The target is cinnamyl-alcohol dehydrogenase from flowering plants (Mesangiospermae), an enzyme that makes the alcohol building blocks of lignin. The sequence shown may be one domain of it. The binder is a 70-residue miniprotein. Every structure and every binding outcome here is a model's reasonable estimate, not a laboratory measurement.

Target sequence: MAAESENGSCNAWAARDPSGILSPYKFNRRAMQNSDIATKVIYCRVCYADVGWTRNMLNDSKYPLVPGHEIAGVVTQVGADVKGFKVGDHAGVGTYVNSCRDCENCNSSLENHCPKGVYTFNGIDTHGTVTMEGYSTHIVVHETMTYYDRKKST

Starting binder sequence: SLKLTNYLETRDGDETTTEPIELELPADASEDEIDEAMAELLNRGFALMDEAKALGYSSVLTFPPEGEDN

This is the structural model for those sequences.
């Protein structure tokens, strides 16, 4: 296992081109910030919209593309400022991985008129990176975009 | 042997069905072989979702190897 400073190392499955064919893909997640939560993925769901994005059907797909947008799992690490979660909690992420209600950039084009945040995959996060929080072994997401699964967190 | 499983949920109006999509590997399969088999399983799921869409159904593919909460 890599050192904790490599806590970003992630195994995933990605499309590489518009064929939409998935293959194994390994990359490093961004470093944890003080309000972030790292979650080990137990469940990931894909609907047909994800399939369409793997095939570039809207002409804006960014490859490698890791599909999936309804994630559930177990919290493995919390940033220093996180208040609503602890390691071992069950947590999930839906359609969005970042809030953009406070960001005026959300009022531009269709991808830039995101009323609720940055998409879990194929989006552009606030630091300009493409989101890939889909079919993968773990995710790193701001606590405000992570939901607590009270029924499974004991 | 190892059995890798995803679940395909298909909805036709009020009726929902769930079926497993399975792939078996030798018990001594390497990590790389497991990762490649997982990709094949996902790609099979996509093909089945294409067929469902062609019939006018919606579908969801779920990735947990065991389909259980932990």
């Amino acid at each position: 296992m890599a050192a904790e400073s490599e806590n970003g190392s992630c195994n995933a499955w990605a499309a590489r081109d518009p064929s939409g064919i998935l293959s194994p893909y390994k990359f490093n997640r961004r470093a944890m910030q003080n309000s972030d939560i790292a979650t080990k993925v137990i469940y990931c769901r894909v609907c047909y919209a994800d399939v369409g994005w793997t095939r570039n059907m809207l002409n804006d797909s960014k490859y490698p593309l890791v599909p999936g947008h309804e994630i559930a799992g177990v919290v493995t690490q919390v940033g220093a400022d996180v208040k609503g979660f602890k390691v071992g909690d069950h947590a999930g992420v839906g359609t969005y991985v970042n809030s953009c209600r406070d960001c005026e950039n959300c009022n531009s084009s269709l991808e830039n008129h995101c009323p609720k945040g940055v998409y879990t995959f194929n989006g552009i996060d606030t630091h300009g990176t493409v989101t890939m929080e889909g079919y993968s072994t773990h995710i790193v997401v701001h606590e405000t975009m992570t939901y607590y699964d009270r029924k499974k967190s004991t | 042997s190892l059995k890798l499983t995803n679940y395909l949920e298909t909805r036709d109006g009020d009726e929902t069905t769930t079926e497993p999509i399975e792939l078996e590997l030798p018990a001594d399969a390497s990590e790389d072989e497991i990762d490649e088999a997982m990709a094949e399983l996902l790609n099979r799921g996509f093909a089945l979702m294409d067929e469902a869409k062609a019939l006018g159904y919606s579908s969801v593919l779920t990735f947990p190897p065991e389909g259980e909460d932990n």

The site on the target mixes three surfaces. One is greasy and aromatic, around Trp13, Leu22 and Tyr135. Another is a strand, Lys40 to Val46, whose backbone can pair with a binder strand. The third is a short helix carrying Tyr48, Val51, Thr54 and Arg55. The binder meets them with its first helix (contacts from Asp35 to Lys53) and its third strand (Val60 to Phe63). Each round tests replacements on the best design so far, which we call the reference; at first, that is the starting design.

Consider p.Asn43Trp + p.Leu61Asp. Relative to the reference, the predicted affinity of this binder for the target is greatly lowered, so the reference stays. In the reference, the binder's helix residue Asn43 touches the target's Ile21 and Leu22 and hydrogen-bonds to the backbone of Leu22, while strand residue Leu61 pairs backbone to backbone with the target's Val46. The model gives no reliable placement for either new side chain. Trp43 may simply be too bulky for a spot that holds Asn, but the two replacements can't be separated.

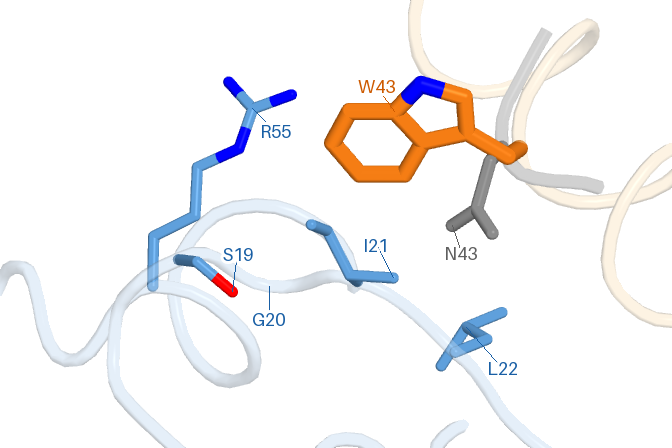
Binder residue 43 in p.Asn43Trp, with the old side chain in gray, the new one in orange and target residues, including Ile21 and Leu22, in blue. The close-ups each come from a single predicted structure, whose polar contacts are dashed; the description keeps to bonds found in a majority of the models.

The next round brings p.Leu42Tyr + p.Met49Lys. According to the prediction, this pair makes the binder much worse at holding the target, and it is not kept. Both sites are on the binder's helix. Tyr42 still reaches the target's Trp13, Leu22 and Tyr135, but Lys49 loses Met49's contacts with Val46 and Val51, keeping those with Cys47 and Tyr48. The binder also shifts in its modelled pose. A likely factor is that a charged Lys suits this greasy patch poorly.

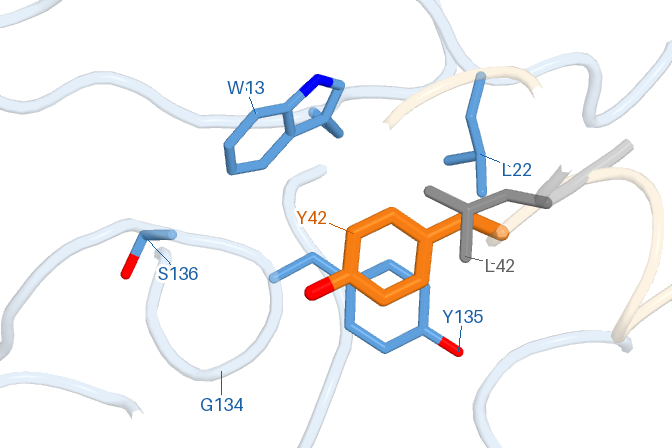
The p.Leu42Tyr replacement on the binder's helix, near the target's Trp13, Leu22 and Tyr135.

p.Glu36Gln + p.Leu61Asn has essentially no predicted effect on binding, and the reference is unchanged. On the helix, Gln36 still rests against the target's Pro24, a contact that needs no charge. On the strand, Asn61 keeps the backbone pairing with the target's Val46, which probably explains why its different side chain matters little.

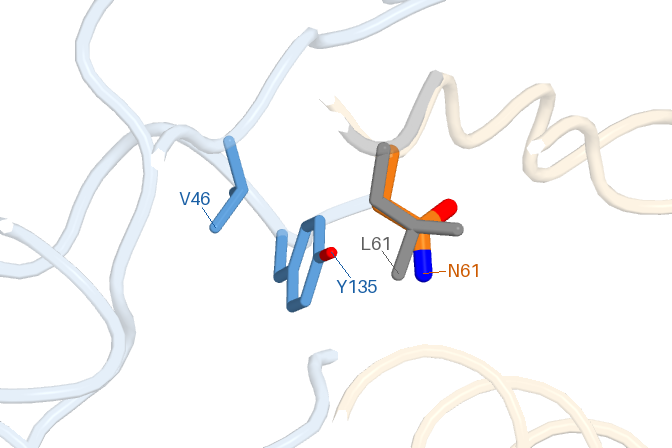
The p.Leu61Asn replacement on the binder's third strand, beside the target's Val46 and Tyr135.

With p.Ala39Ile + p.Leu42Arg, the binder is expected to bind far less tightly, so neither replacement is carried forward. Ala39 sits against the target's Ser23 and Pro24, and Leu42 against Trp13, Leu22 and Tyr135. Neither new side chain has a trustworthy modelled position. Arg42 would put a positive charge among greasy and aromatic groups, a plausible problem, though the larger Ile39 may contribute.

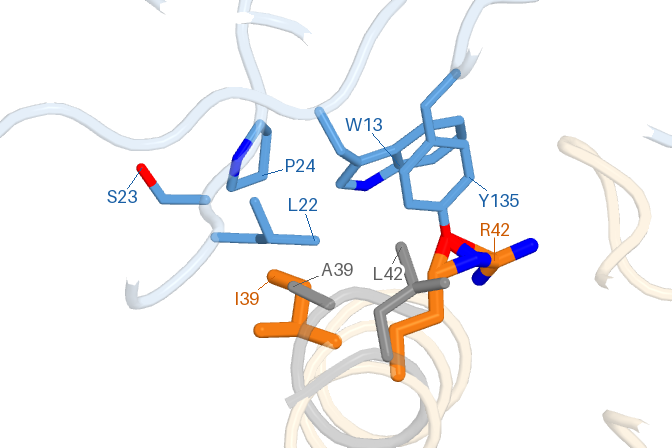
The p.Ala39Ile and p.Leu42Arg replacements on the binder's helix, facing the target's Trp13, Leu22, Pro24 and Tyr135.

Entry p.Ser59Pro + p.Leu61Met — predicted effect: about neutral for binding. The reference stands. Binder residue 59, at the start of the strand contacts, only grazes the target near Cys47 and Tyr48 with either side chain. Met61 preserves the backbone pairing with the target's Val46 and is uncharged and greasy like Leu, consistent with the small effect.

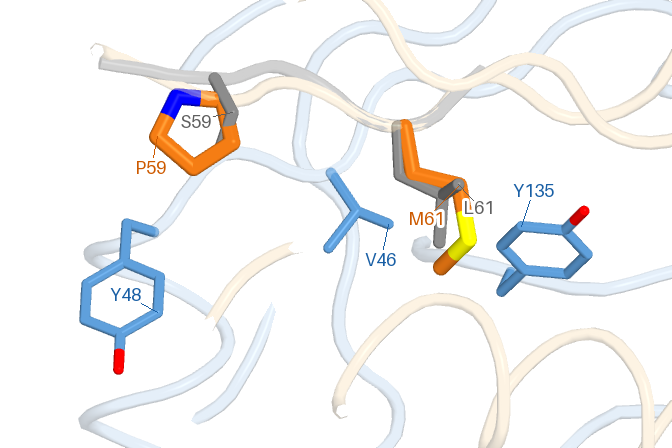
The p.Ser59Pro and p.Leu61Met replacements on the binder, near the target's Val46, Tyr48 and Tyr135.

For the binder in complex with the target, the p.Phe46Val + p.Leu61Glu variant is predicted to be a strongly affinity-reducing change, and it is dropped. Phe46, on the helix, touches the target's Leu22, Val46, Val51 and Thr54; the smaller Val46 of the binder keeps only Val51. Glu61 meets the target's Arg45, but the backbone pairing with Val46 is gone. Lost greasy contact and lost strand pairing could both matter.

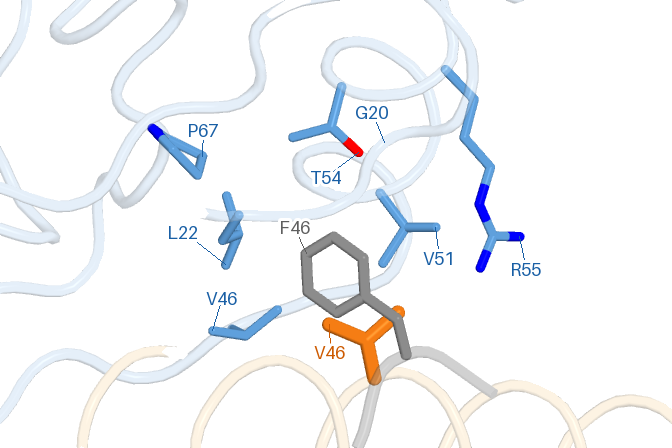
The p.Phe46Val replacement on the binder's helix, with the target's Leu22, Val46, Val51 and Thr54.

Consider p.Asp35Pro + p.Leu61Glu. Relative to the reference, the predicted affinity of this binder for the target is greatly lowered, and the reference remains. Pro35, on the helix, keeps both the backbone hydrogen bond to the target's Trp13 and the contact with Pro24. Glu61 forms a salt bridge with the target's Arg45 but loses the backbone pairing with Val46. The new charge pair evidently doesn't compensate in the model, although Pro, which fits poorly inside helices, may also do harm.

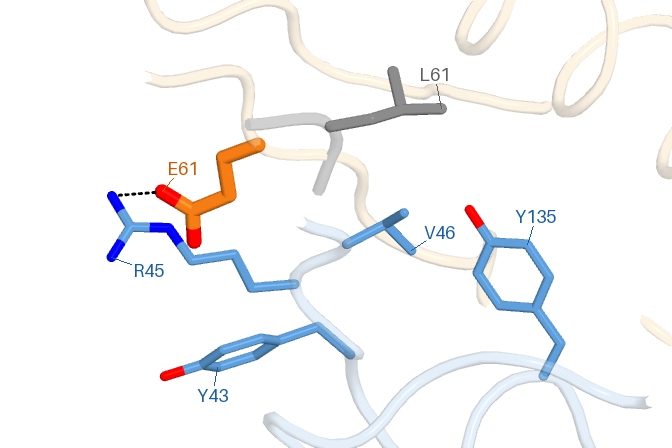
The p.Leu61Glu replacement on the binder's third strand, with the target's Arg45, Val46 and Tyr135.

Now take p.Phe63Val + p.Glu68Met. According to the prediction, these make the binder no better or worse at holding the target, and they are not adopted. Val63, on the strand, gives up the Phe side chain's contacts with the target's Cys44 and Tyr135 but retains the backbone pairing with Cys44, perhaps the more important part. Residue 68, in the binder's tail, has no steady target contact before or after.

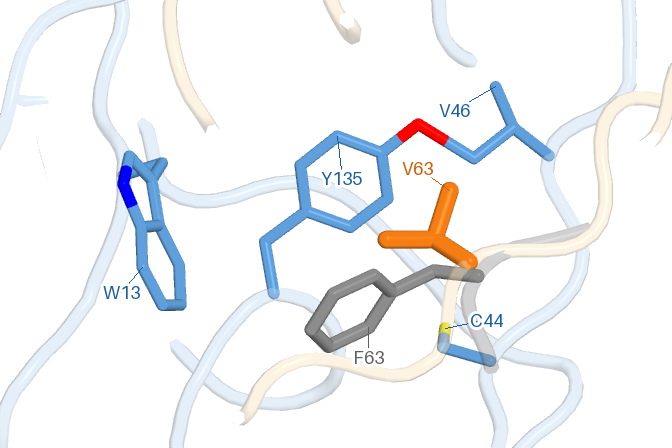
The p.Phe63Val replacement on the binder's third strand, near the target's Trp13, Cys44 and Tyr135.

p.Asn6Glu + p.Asp50Pro is predicted to weaken binding, so the reference holds. On the helix, Asp50 hydrogen-bonds to the target's Tyr48 and forms a salt bridge with Arg55; Pro50 can do neither. The modelled pose shifts too, and Leu61 loses its pairing with the target's Val46. Glu6, on the first strand, adds only a marginal touch at Val46. The loss of Asp50's charge is a reasonable suspect.

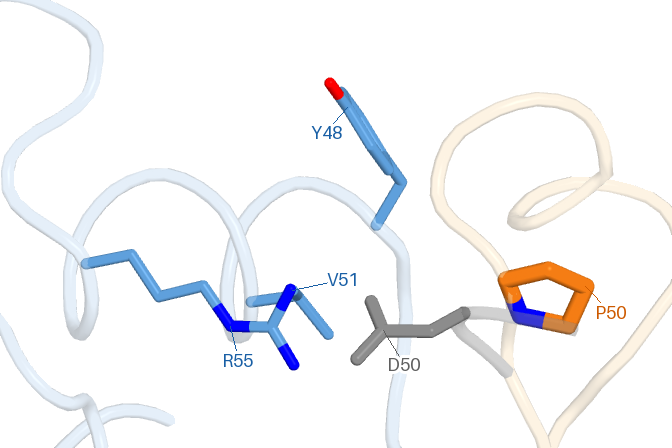
The p.Asp50Pro replacement on the binder's helix, beside the target's Tyr48, Val51 and Arg55.

With p.Met38Ala + p.Phe63Leu, the binder is expected to bind about as tightly, and the reference is retained. Ala38, on the helix, still touches the target's Trp13. Leu63, on the strand, keeps the backbone pairing with Cys44 and a greasy contact with Tyr135. Smaller nonpolar side chains seem adequate at both positions.

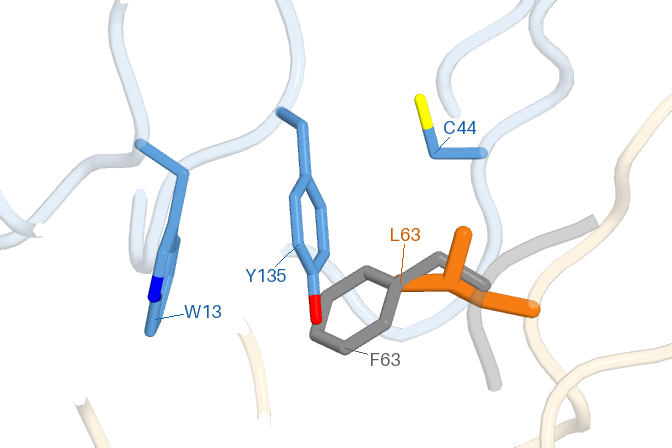
The p.Phe63Leu replacement on the binder's third strand, with the target's Trp13, Cys44 and Tyr135.

Entry p.Met49Trp + p.Ser59Tyr — predicted effect: unfavorable for binding. It is set aside. Trp49, on the helix, still meets the target's Tyr48 and Val51 but loses Val46 and Cys47, while Tyr59 gains a fuller contact with Val46. Nearby, Asp50 loses its hydrogen bond to Tyr48. The bulk of Trp may disturb its neighbors, but Tyr59 can't be excluded as the cause.

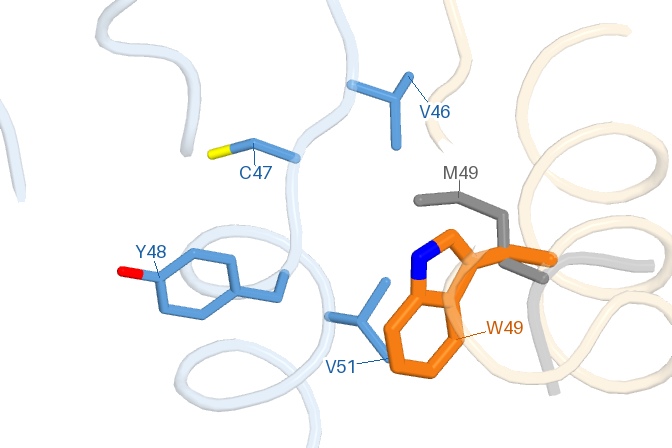
The p.Met49Trp replacement on the binder's helix, with the target's Val46, Cys47, Tyr48 and Val51.

For the binder in complex with the target, the p.Ala39Val + p.Phe46Ile variant is predicted to be an affinity-reducing change, and the reference stays put. Val39 actually touches more of the target, adding Trp13 and Leu22 to Ser23 and Pro24. Ile46 keeps Val51 but loses Leu22, Val46 and Thr54. The smaller, nonaromatic Ile probably fills less of this surface, though the share owed to each replacement is unknown.

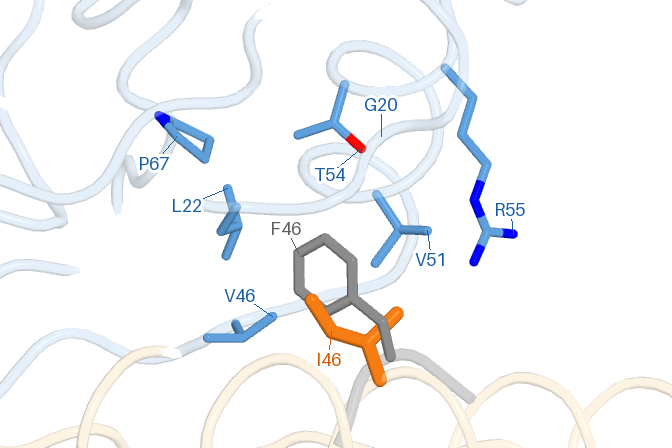
The p.Phe46Ile replacement on the binder's helix, near the target's Leu22, Val46, Val51 and Thr54.

Consider p.Lys53Tyr + p.Pro64Tyr. Relative to the reference, the predicted affinity of this binder for the target is raised, and the pair becomes part of the new reference. Tyr53, at the helix's end, rests on the target's Tyr48 as Lys53 did. Tyr64, in the loop after the strand, makes a firm contact with the target's Tyr43 where Pro64 made only a slight one. Added aromatic contact is a plausible reason, with the credit shared.

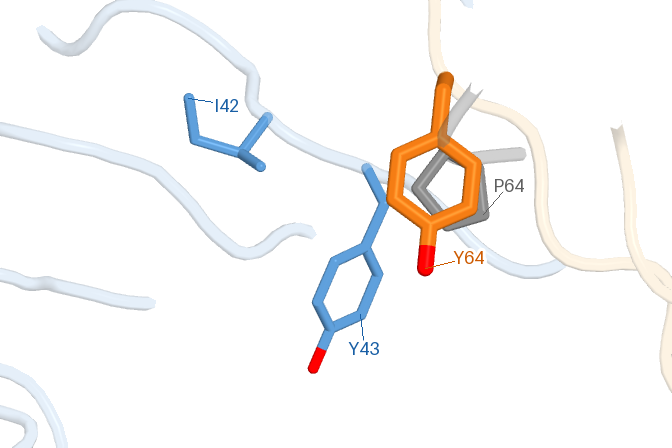
The p.Pro64Tyr replacement in the binder's loop, beside the target's Ile42 and Tyr43.

On this new reference comes p.Val60Thr + p.Glu66Asn. According to the prediction, it makes the binder better at holding the target, and both replacements are carried forward. Thr60, on the strand, touches the target's Arg45 just as Val60 did. In the loop, Glu66 touched only Thr137; Asn66 also reaches Lys40, and its side chain hydrogen-bonds to the backbone of Val41 and Thr137. Those polar contacts may help, but the pair isn't separated. Elsewhere, the binder's Asp32 gains a salt bridge with the target's Lys26.

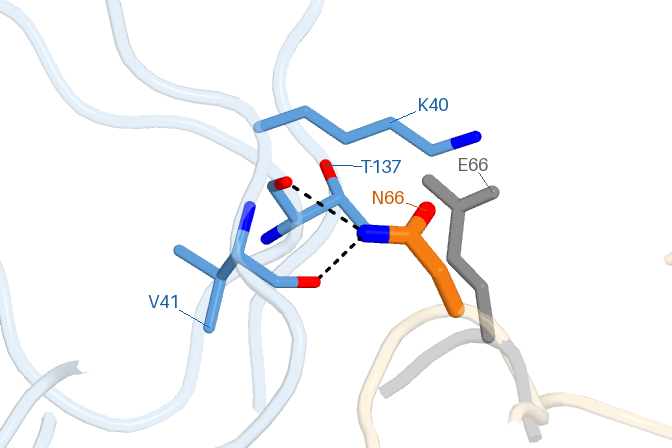
The p.Glu66Asn replacement in the binder's loop, with the target's Lys40, Val41 and Thr137.

p.Tyr64Phe + p.Glu68Val has essentially no predicted effect on binding, so Tyr64 and Glu68 remain. Phe64 still rests on the target's Tyr43, though not on Ile42, suggesting that the aromatic ring matters more than the hydroxyl. Residue 68 again has no steady contact. Asp32's salt bridge with Lys26 disappears without a clear predicted cost.

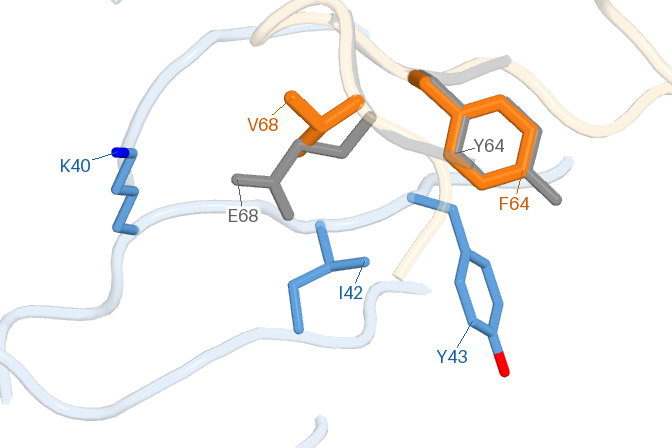
The p.Tyr64Phe and p.Glu68Val replacements on the binder, near the target's Lys40, Ile42 and Tyr43.

With p.Phe46Thr + p.Asn66Tyr, the binder is expected to bind about as tightly, and the reference is kept. Thr46 retains only the target's Val51, losing Leu22 and Thr54. Tyr66 keeps contact with Lys40 and Thr137 and a hydrogen bond to the backbone of Thr137, but not the one to Val41. The contacts don't explain why so much loss at residue 46 costs so little here.

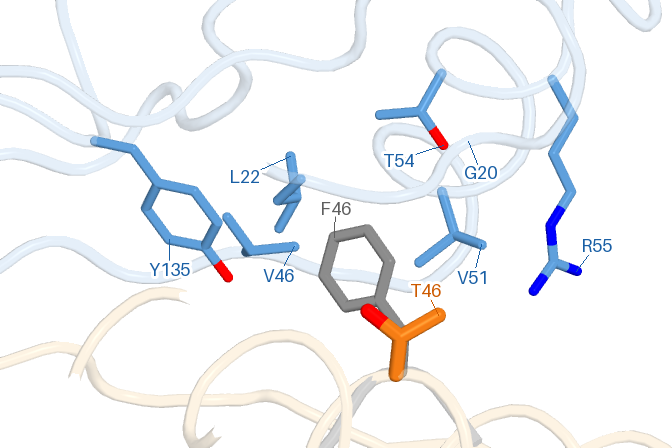
The p.Phe46Thr replacement on the binder's helix, with the target's Leu22, Val51 and Thr54.

Entry p.Asn43Thr + p.Tyr64Trp — predicted effect: about neutral for binding. Neither is adopted. Thr43 loses the steady contacts with the target's Ile21 and Leu22, including the hydrogen bond to Leu22's backbone. Trp64 still covers Ile42 and Tyr43, as expected of another large aromatic side chain.

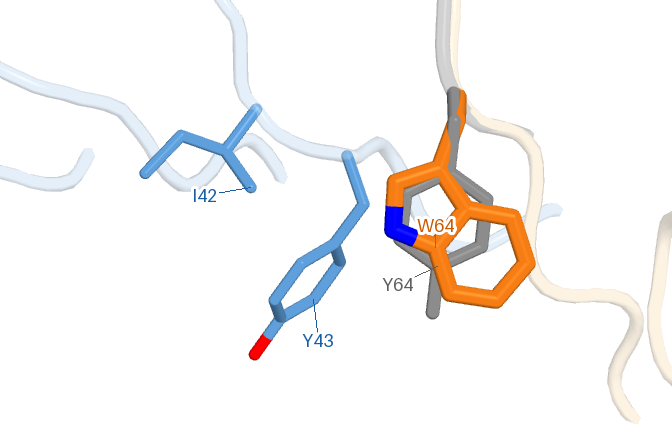
The p.Tyr64Trp replacement in the binder's loop, beside the target's Ile42 and Tyr43.

For the binder in complex with the target, the p.Glu36Thr + p.Pro65Ala variant is predicted to be a roughly affinity-neutral change, leaving the reference as it was. Thr36 only skims the target's Pro24. Ala65, in the loop, still meets Trp13, Ser136 and Thr137 but loses Val41. Both sites seem tolerant of smaller side chains.

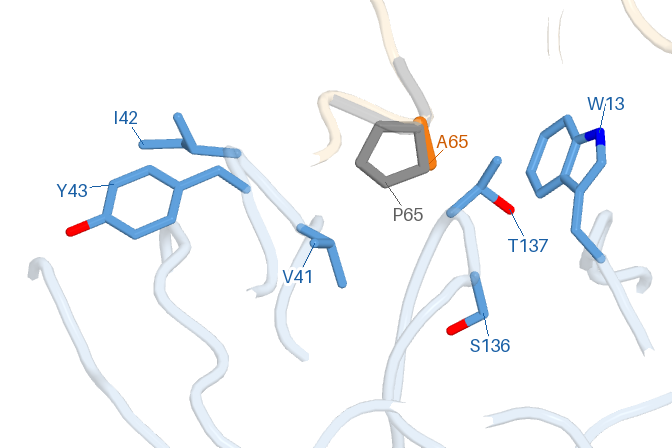
The p.Pro65Ala replacement in the binder's loop, near the target's Trp13, Val41, Ser136 and Thr137.

Consider p.Glu31Phe + p.Asn43Asp. Relative to the reference, the predicted affinity of this binder for the target is neither clearly raised nor lowered, and the reference stands. Phe31, on the helix, has no steady target contact, like Glu31. Asp43 loses Asn43's contacts with Ile21 and Leu22, as Thr43 did, which suggests that those contacts are not essential in the model.

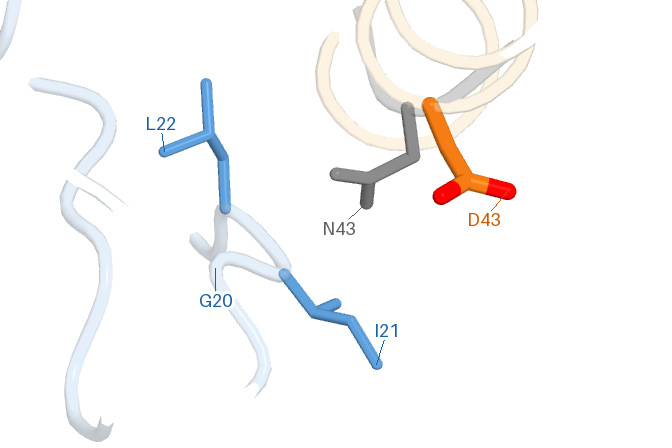
The p.Asn43Asp replacement on the binder's helix, with the target's Gly20, Ile21 and Leu22.

The best design overall is therefore the starting binder with p.Lys53Tyr, p.Val60Thr, p.Pro64Tyr and p.Glu66Asn. It is predicted to bind better than the start, with a confidently modelled interface.

Best binder sequence: SLKLTNYLETRDGDETTTEPIELELPADASEDEIDEAMAELLNRGFALMDEAYALGYSSTLTFYPNGEDN

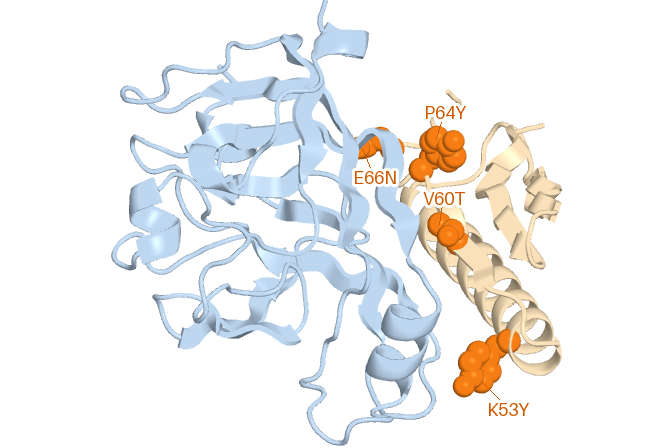
The whole complex, with the target in pale blue, the binder in pale orange and the side chains that differ from the start as orange spheres.

What, then, does this target want from a binder? The predictions favor a helix with a greasy face. Leu42 meets the target's Trp13, Leu22 and Tyr135, and Met49 meets Val46 to Tyr48 and Val51. Every pair that altered either position was predicted to be worse, so keeping them is prudent, and charge there looks risky. Position 39 favors staying small, with the same caution about paired replacements. Phe46 is less clear-cut: Val and Ile came with predicted losses, Thr did not. Asp50 suits Tyr48 and Arg55, and its one replacement, Pro, came with a predicted loss.

On the strand, residue 61 needs its backbone pairing with the target's Val46. Leu, Asn and Met all keep it, whereas each pair that put Asp or Glu there was predicted to be far worse. Residue 63 also pairs through its backbone, and Phe, Val and Leu all appear acceptable.

In the following loop, an aromatic side chain at 64 suits Ile42 and Tyr43, whether Tyr, Phe or Trp. At 66, Asn or Tyr can hydrogen-bond to the target's backbone. Tyr53 and Thr60 belong to the improved pairs, but their separate value is unknown. Positions 36, 38, 43 and 65 tolerate at least some changes, though Trp43 appeared in a pair with a large predicted loss. The safest course is to protect the greasy helix face and the strand pairing, then add aromatic and polar contacts around the loop.